User: An arginine sits beside a patch of hydrophobic side chains on RelE, a bacterial addiction module toxin. What does a nanobody need to fit that site?

The target sequence is: MIYKIDFTRAARKQFLGFPEQVQIRLEEKIDKLAKDPRPNGVEKLSGLENIYRIRIGKYRVIYNIQDEVLIVLVVKIGHRKEVYRR

The starting nanobody is: EVQLVESGGGLVQAGGSLRLFCAASGFTFGNFVMAWLRQAPGKRREWVATIKKDGSILYADSVKDRFTISRDNAKNTVSLQMNSLKPEDTAIYFCARGHELFPTISVSGYDYWGQGTQVTVSS

Predicted complex (target, then binder):
């Protein structure tokens, strides 16, 4: 199954605000979620329905998986200290 | 410091051809999706054609088989060959930069574009 990758407006703004090299690394890893939305090492955030976090270097990507419609919705990206605050 | 500079626009009669050029600087060109957008007088900007990092190409239905997009990663350029031009192709044409994770067949997927080059097709 191939999931469609989508971004909230806020997450897109965060992505575009990073330096180019960070954007390229994030793109590479986020794109893999289309084929495997729950990769090894993924963390499901407790207390939240279908919300997951992956680590990419010093960055964290928080996303929602909508299995019924095959969508991965990226909701937040940031440096590890800021991402934990929601 | 991302810059996209379009050129090659002009006045042409219906049925004619033009070739547009886009010079890119300030980023690693080969890492990005490139596209052409256009905006006709009084209309919203619309997507025309896209060329992805791997060379795969997409065209809007209205220009398919008449327009050809290409990129030269060694020269950091994108080109648009426009054949069989119609009055409805009259617009400002913009070179645009995007990412594969964002929509590639709509304007909303592109994060940067140039000042544009005017194409006017007379009947």
């Amino acid at each position: 199954m191939i999931y469609k990758i989508d971004f909230t407006r806020a997450a897109r703004k965060q992505f575009l605000g990073f330096p180019e090299q960070v954007q390229i690394r994030l793109e590479e890893k986020i794109d893999k979620l289309a084929k495997d939305p729950r990769p090894n090492g993924v963390e499901k955030l407790s207390g939240l329905e279908n919300i997951y976090r992956i680590r990419i270097g010093k960055y964290r990507v928080i996303y929602n998986i909508q299995d019924e419609v095959l969508i991965v919705l990226v909701v937040k990206i940031g440096h590890r200290k800021e991402v934990y605050r929601r | 410091e991302v810059q996209l500079v379009e050129s090659g626009g002009g006045l042409v009669q219906a049925g004619g051809s033009l070739r547009l050029f886009c010079a890119a600087s300030g980023f690693t060109f080969g890492n990005f999706v490139m596209a052409w957008l256009r905006q006709a007088p009084g209309k919203r900007r619309e997507w025309v054609a896209t060329i992805k990092k791997d060379g795969s190409i997409l065209y809007a239905d209205s220009v398919k088989d008449r327009f050809t997009i290409s990129r030269d990663n060694a020269k950091n350029t994108v080109s648009l060959q426009m054949n069989s031009l119609k009055p409805e192709d009259t617009a400002i044409y913009f070179c645009a930069r995007g990412h594969e994770l964002f929509p590639t067949i709509s304007v909303s997927g592109y994060d940067y574009w140039g000042q544009g080059t005017q194409v006017t097709v007379s009947s």

Model: Every structure and binding effect discussed here is computed, with no measurement behind it. Numbering runs sequentially along each chain and follows no antibody scheme.

The target's Arg12 adjoins Phe7, Phe15 and Leu16, and the site also includes the acidic Glu20, Glu27 and Asp31. Of the nanobody's three binding loops, CDR1 meets target Glu20 and Ile24, CDR2 pairs its Lys53 with target Glu27, and CDR3 covers the hydrophobic patch. Each round is compared with the parent sequence, meaning the best design so far.

User: What does D111F do in CDR3?

Model: It brings a large predicted loss. The binder's Asp111 rests against target Leu16, so a hydrophobic replacement might seem suitable, yet the variant cannot be placed reliably on the target. The ring may be too bulky for this spot.

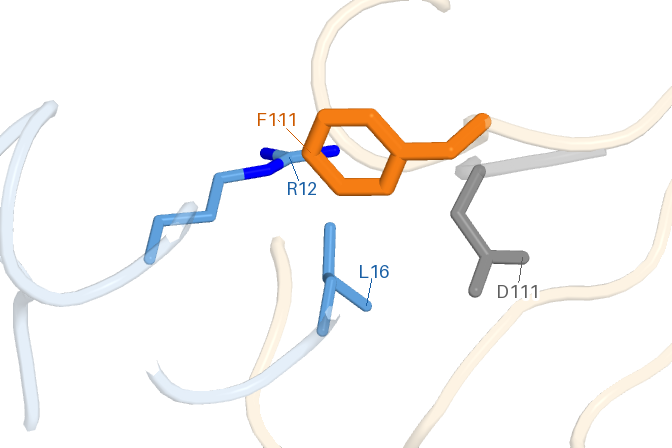
D111F is overlaid on the earlier pose, with the old side chain gray, the new one orange, and target Arg12 and Leu16 blue. In every panel, a dashed line is a polar contact in that particular model; only those that persist from model to model count as bonds in the text.

User: And F102E, in the same loop?

Model: The predicted loss is again large. Binder Phe102 nestles among target Phe7, Arg12, Phe15 and Leu16, whereas glutamate leaves no dependable model of the complex. An acid could in principle pair with the arginine, but burying charge among the other three probably costs too much.

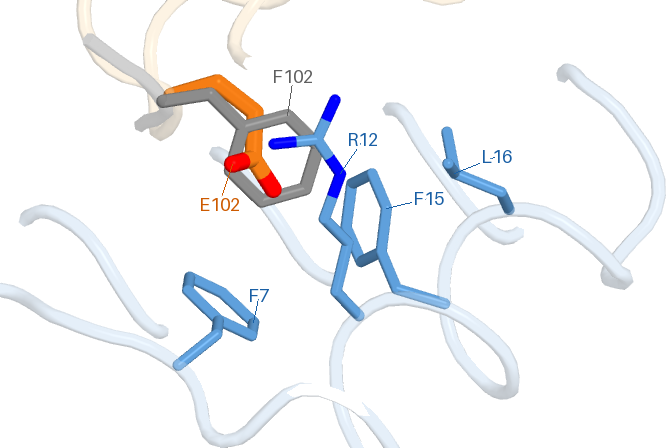
F102E is superimposed on the earlier pose beside target Phe7, Arg12, Phe15 and Leu16.

User: How does L101R fare next door?

Model: It produces a large predicted loss. Binder Leu101 lies against target Phe7, Glu27, Ile30 and Asp31, and with arginine the binding arrangement becomes uncertain. Despite the two acids nearby, the position seems to call for nonpolar packing more than a complementary charge.

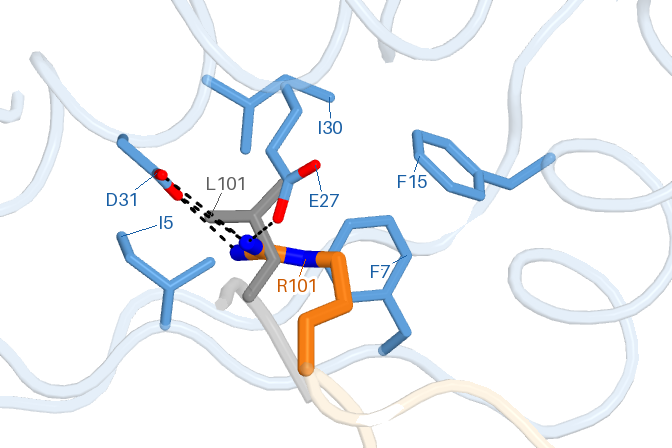
L101R is shown with target Ile5, Phe7, Phe15, Glu27, Ile30 and Asp31.

User: What about H99S, earlier in CDR3?

Model: A large loss is predicted. The binder's His99 contacts target Phe15 and hydrogen-bonds to Gln23, while the serine variant finds no convincing placement. Serine can also form hydrogen bonds, but it is probably too short to fill the ring's space.

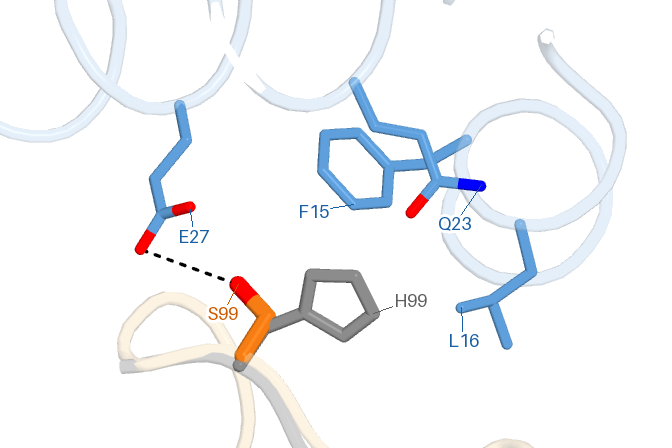
H99S appears with target Phe15, Leu16, Gln23 and Glu27.

User: Does Y110F change anything?

Model: Predicted binding stays about level. Tyr110 in the binder's CDR3 only grazes target Arg12, and phenylalanine does the same, so the hydroxyl appears to contribute little. The parent sequence keeps tyrosine.

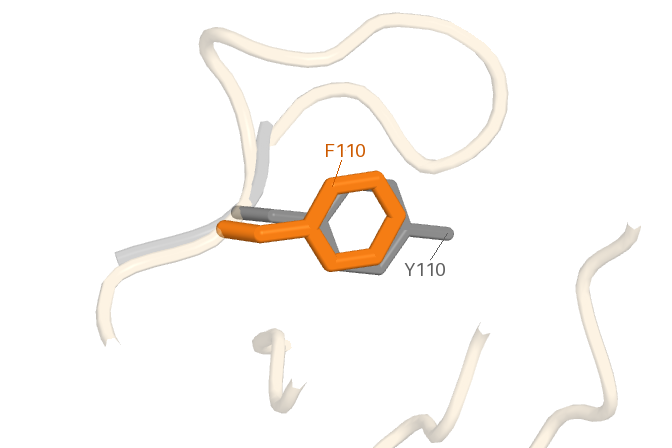
Y110F is shown with no target residue close enough to draw.

User: Over in CDR1, what comes of T28R?

Model: This round gives a large predicted loss. Binder Thr28 hydrogen-bonds to target Glu20, through backbone and side chain alike. Arginine might offer that glutamate a salt bridge, but no trustworthy complex emerges. A long, flexible side chain may be unable to preserve the close geometry that threonine allows.

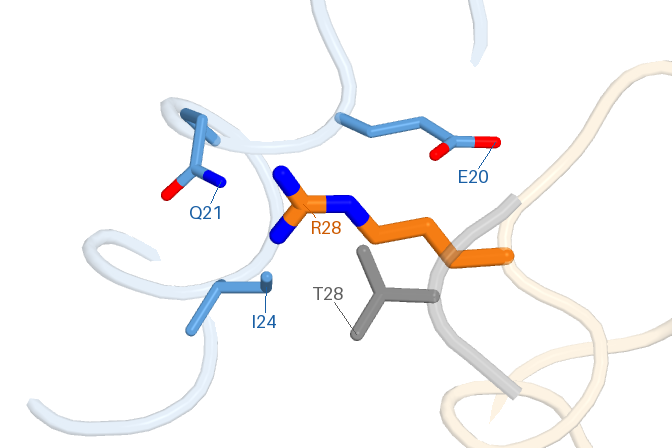
T28R is drawn beside target Glu20, Gln21 and Ile24.

User: Back in CDR3, how about I105D?

Model: That is a predicted gain, and I105D enters the parent sequence. Neither isoleucine nor aspartate holds a stable contact with the target here, but elsewhere binder Asp111 acquires a salt bridge to target Arg12. The effect may be indirect, perhaps through the loop's shape, though the contacts do not reveal how.

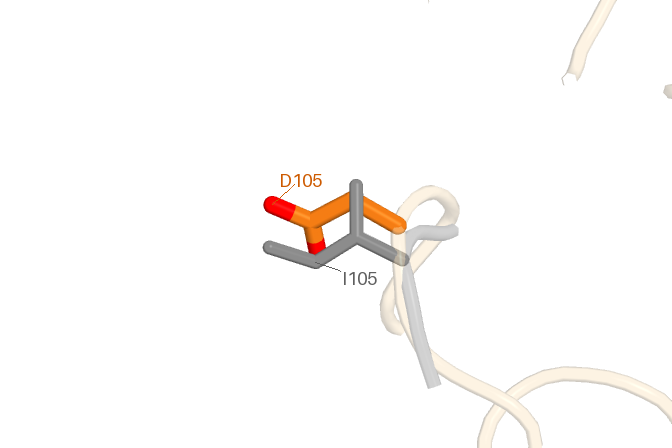
I105D is pictured without target residues, as none is near enough.

User: With Asp105 in place, what does D111P do?

Model: It leads to a predicted loss. Proline still leans on target Leu16, but it cannot make the aspartate's salt bridge to target Arg12. Removing that charge pair is a plausible cause, and proline's constraint on the backbone may add to it.

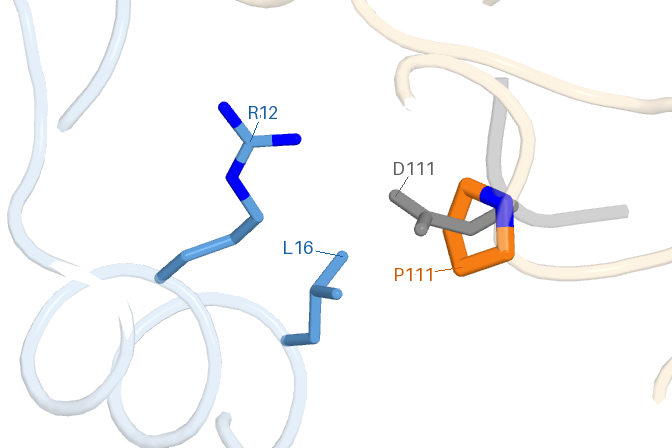
D111P is shown alongside target Arg12 and Leu16.

User: What if S108E adds another acid to CDR3?

Model: The prediction is essentially unchanged, so serine stays. Both residues form a backbone hydrogen bond with target Arg12, which may explain the tolerance. Elsewhere, binder Asn31 gains a hydrogen bond to target Glu20 while binder Asp111 loses its salt bridge, and these shifts may offset each other.

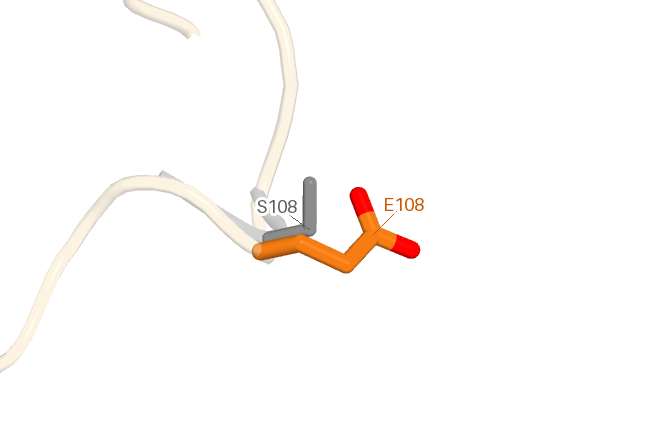
S108E appears with no target residue within drawing range.

User: And an acid at another position, L101D?

Model: Here the predicted loss is large. In the current parent sequence, Leu101 fits against target Ile5, Phe7, Glu27, Ile30 and Asp31, but the aspartate variant has no well-defined docking. It likely sacrifices hydrophobic packing while bringing negative charge toward two target acids.

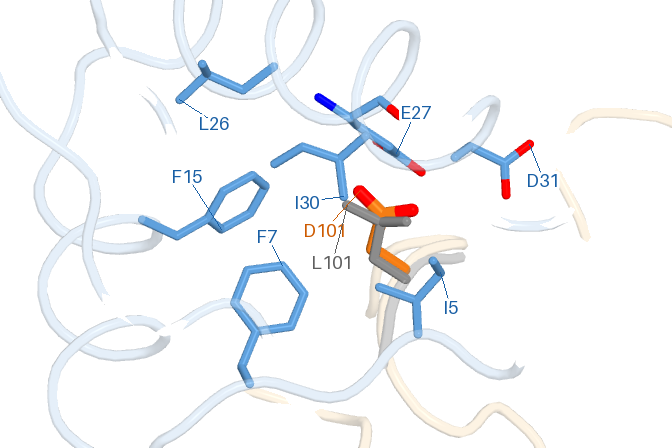
L101D is laid over the earlier pose among target residues including Ile5, Phe7, Glu27, Ile30 and Asp31.

User: How does the small, uncharged replacement L101A compare?

Model: It too shows a large predicted loss, with no reliable fit to the target. Alanine introduces no charge, so this suggests that leucine's nonpolar bulk matters in itself. A methyl group probably cannot reach across to target Ile5, Phe7 and Ile30.

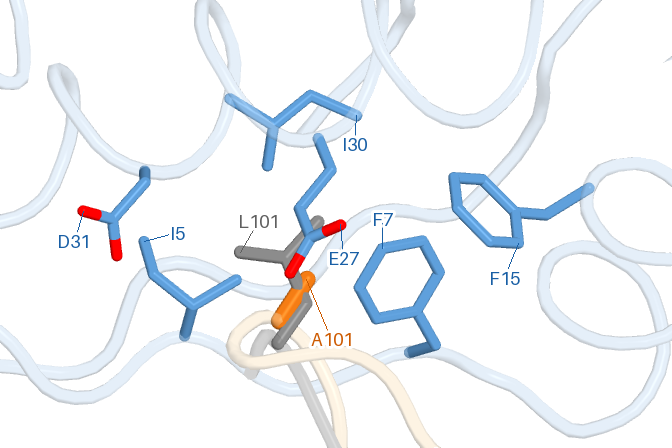
L101A is displayed with target Ile5, Phe7, Phe15, Glu27, Ile30 and Asp31.

User: What happens with Y110N?

Model: Neither a gain nor a loss is predicted, and the replacement is not kept. Asparagine, like tyrosine, merely brushes target Arg12. Binder Asn31 adds a hydrogen bond to target Glu20, and binder His99 and Glu100 add packing against target Leu16 and Glu27, respectively. In exchange, His99 loses its hydrogen bond to target Gln23, and the binder's Asp111 salt bridge disappears.

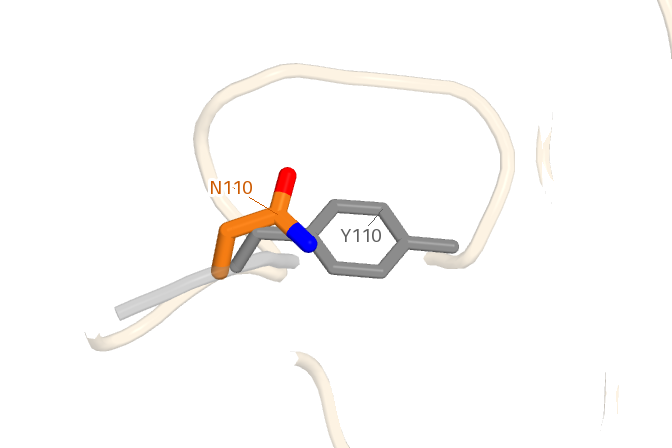
Y110N is seen with no target residue near enough to include.

User: What is the result of H99F?

Model: A gain is predicted, and H99F joins I105D in the parent sequence. Histidine touches target Phe15 and hydrogen-bonds to Gln23. Phenylalanine gives up that bond but lies against target Phe15, Leu16, Gln23 and Glu27. The broader packing apparently outweighs the polar contact, and even glutamine and glutamate have methylene groups on which a ring can rest.

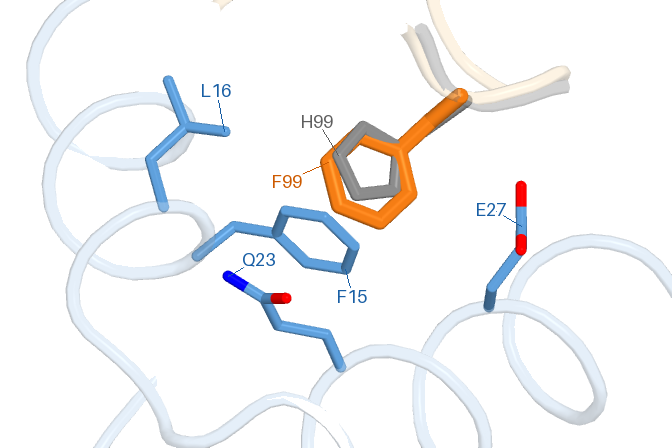
H99F is shown with target Phe15, Leu16, Gln23 and Glu27.

User: What about a larger ring there, F99W?

Model: Against the new parent sequence, it is a predicted loss. Tryptophan retains target Phe15, Gln23 and Glu27 as neighbours but trades Leu16 for Ile24. The larger ring seems to sit differently and match this surface less well.

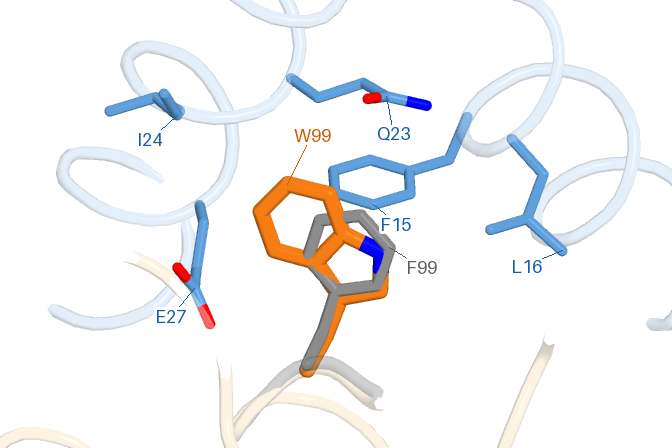
F99W is drawn with target Phe15, Leu16, Gln23, Ile24 and Glu27.

User: How does L101F turn out?

Model: The replacement registers as a predicted loss. Phenylalanine keeps contact with target Phe7, Glu27 and Ile30 and reaches Phe15, but loses Ile5 and Asp31. The setback is milder than with arginine, aspartate or alanine, suggesting that hydrophobic bulk helps and leucine's branched shape fits better still.

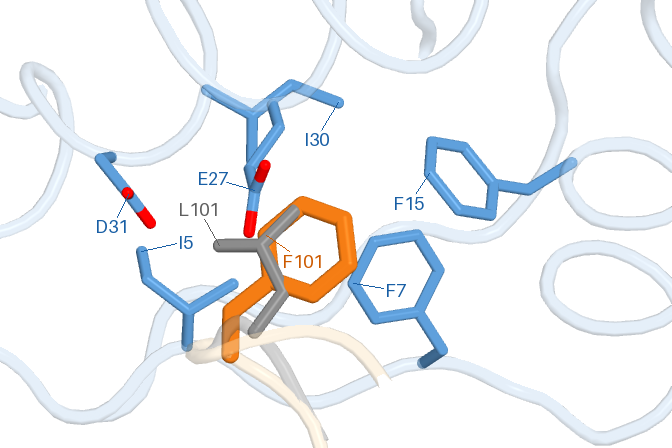
L101F appears among target Ile5, Phe7, Phe15, Glu27, Ile30 and Asp31.

User: And a branched side chain in place of a ring, F99I?

Model: The computed outcome is a loss. Of phenylalanine's partners on the target, isoleucine keeps only Phe15, and the salt bridge between binder Lys53 and target Glu27 also goes. Hydrophobicity alone seems insufficient here without the reach and flat face of the phenyl ring.

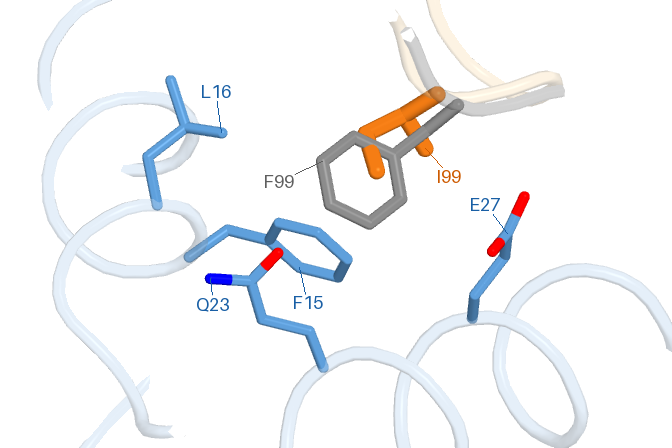
F99I is pictured beside target Phe15, Leu16, Gln23 and Glu27.

User: What does F102Q do?

Model: It causes a large predicted loss. Glutamine still touches target Phe7, Arg12 and Phe15, and even hydrogen-bonds to Arg12, but the Leu16 contact vanishes, as does binder Lys53's salt bridge to target Glu27. Together with F102E, this suggests that a polar partner for the arginine cannot make up for a ring in the hydrophobic patch.

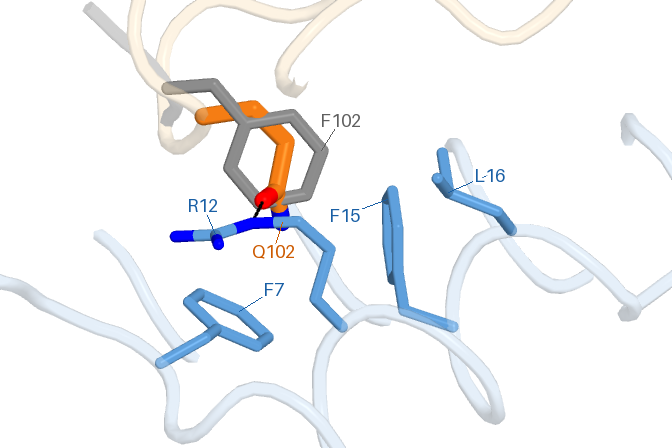
F102Q is shown with target Phe7, Arg12, Phe15 and Leu16.

User: Which design comes out best overall?

Model: The best carries H99F/I105D: EVQLVESGGGLVQAGGSLRLFCAASGFTFGNFVMAWLRQAPGKRREWVATIKKDGSILYADSVKDRFTISRDNAKNTVSLQMNSLKPEDTAIYFCARGFELFPTDSVSGYDYWGQGTQVTVSS

It represents a large predicted gain over the start, and its modelled interface is moderately confident. The salt bridge from binder Asp111 to target Arg12 is absent from this final model, so that pairing is an uncertain explanation for the benefit of I105D.

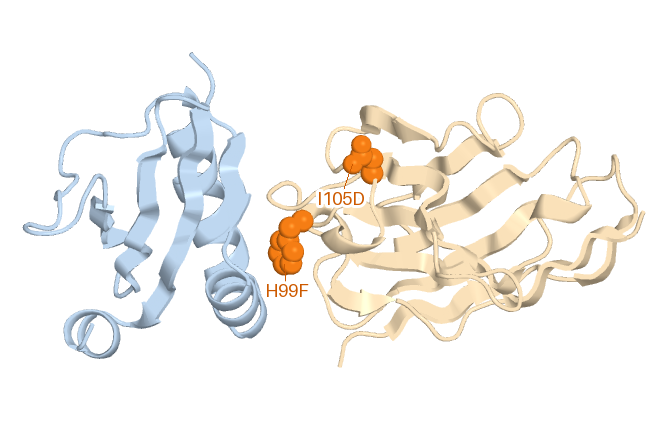
The whole final complex has the target in pale blue and the binder in pale orange, with the H99F/I105D side chains as orange spheres.

User: So what does this target want from a binder?

Model: The predictions favor a closely fitted hydrophobic cluster in CDR3. That means phenylalanine at binder position 99 against target Phe15 and Leu16, leucine at 101 against target Ile5, Phe7 and Ile30, and phenylalanine at 102 in the patch beside target Arg12.

Around that cluster, the favored design keeps polar contacts, with binder Thr28 meeting target Glu20 and binder Lys53 meeting target Glu27. Aspartate is preferred to isoleucine at binder position 105, and to phenylalanine or proline at 111, while 108 and 110 tolerate the replacements tried.

The predictions argue against charge at binder positions 101 and 102, a polar amide at 102, shrinking 99 or 101, and arginine at 28. Even among hydrophobic residues they favor particular shapes, since tryptophan or isoleucine at 99 and phenylalanine at 101 all weaken modelled binding.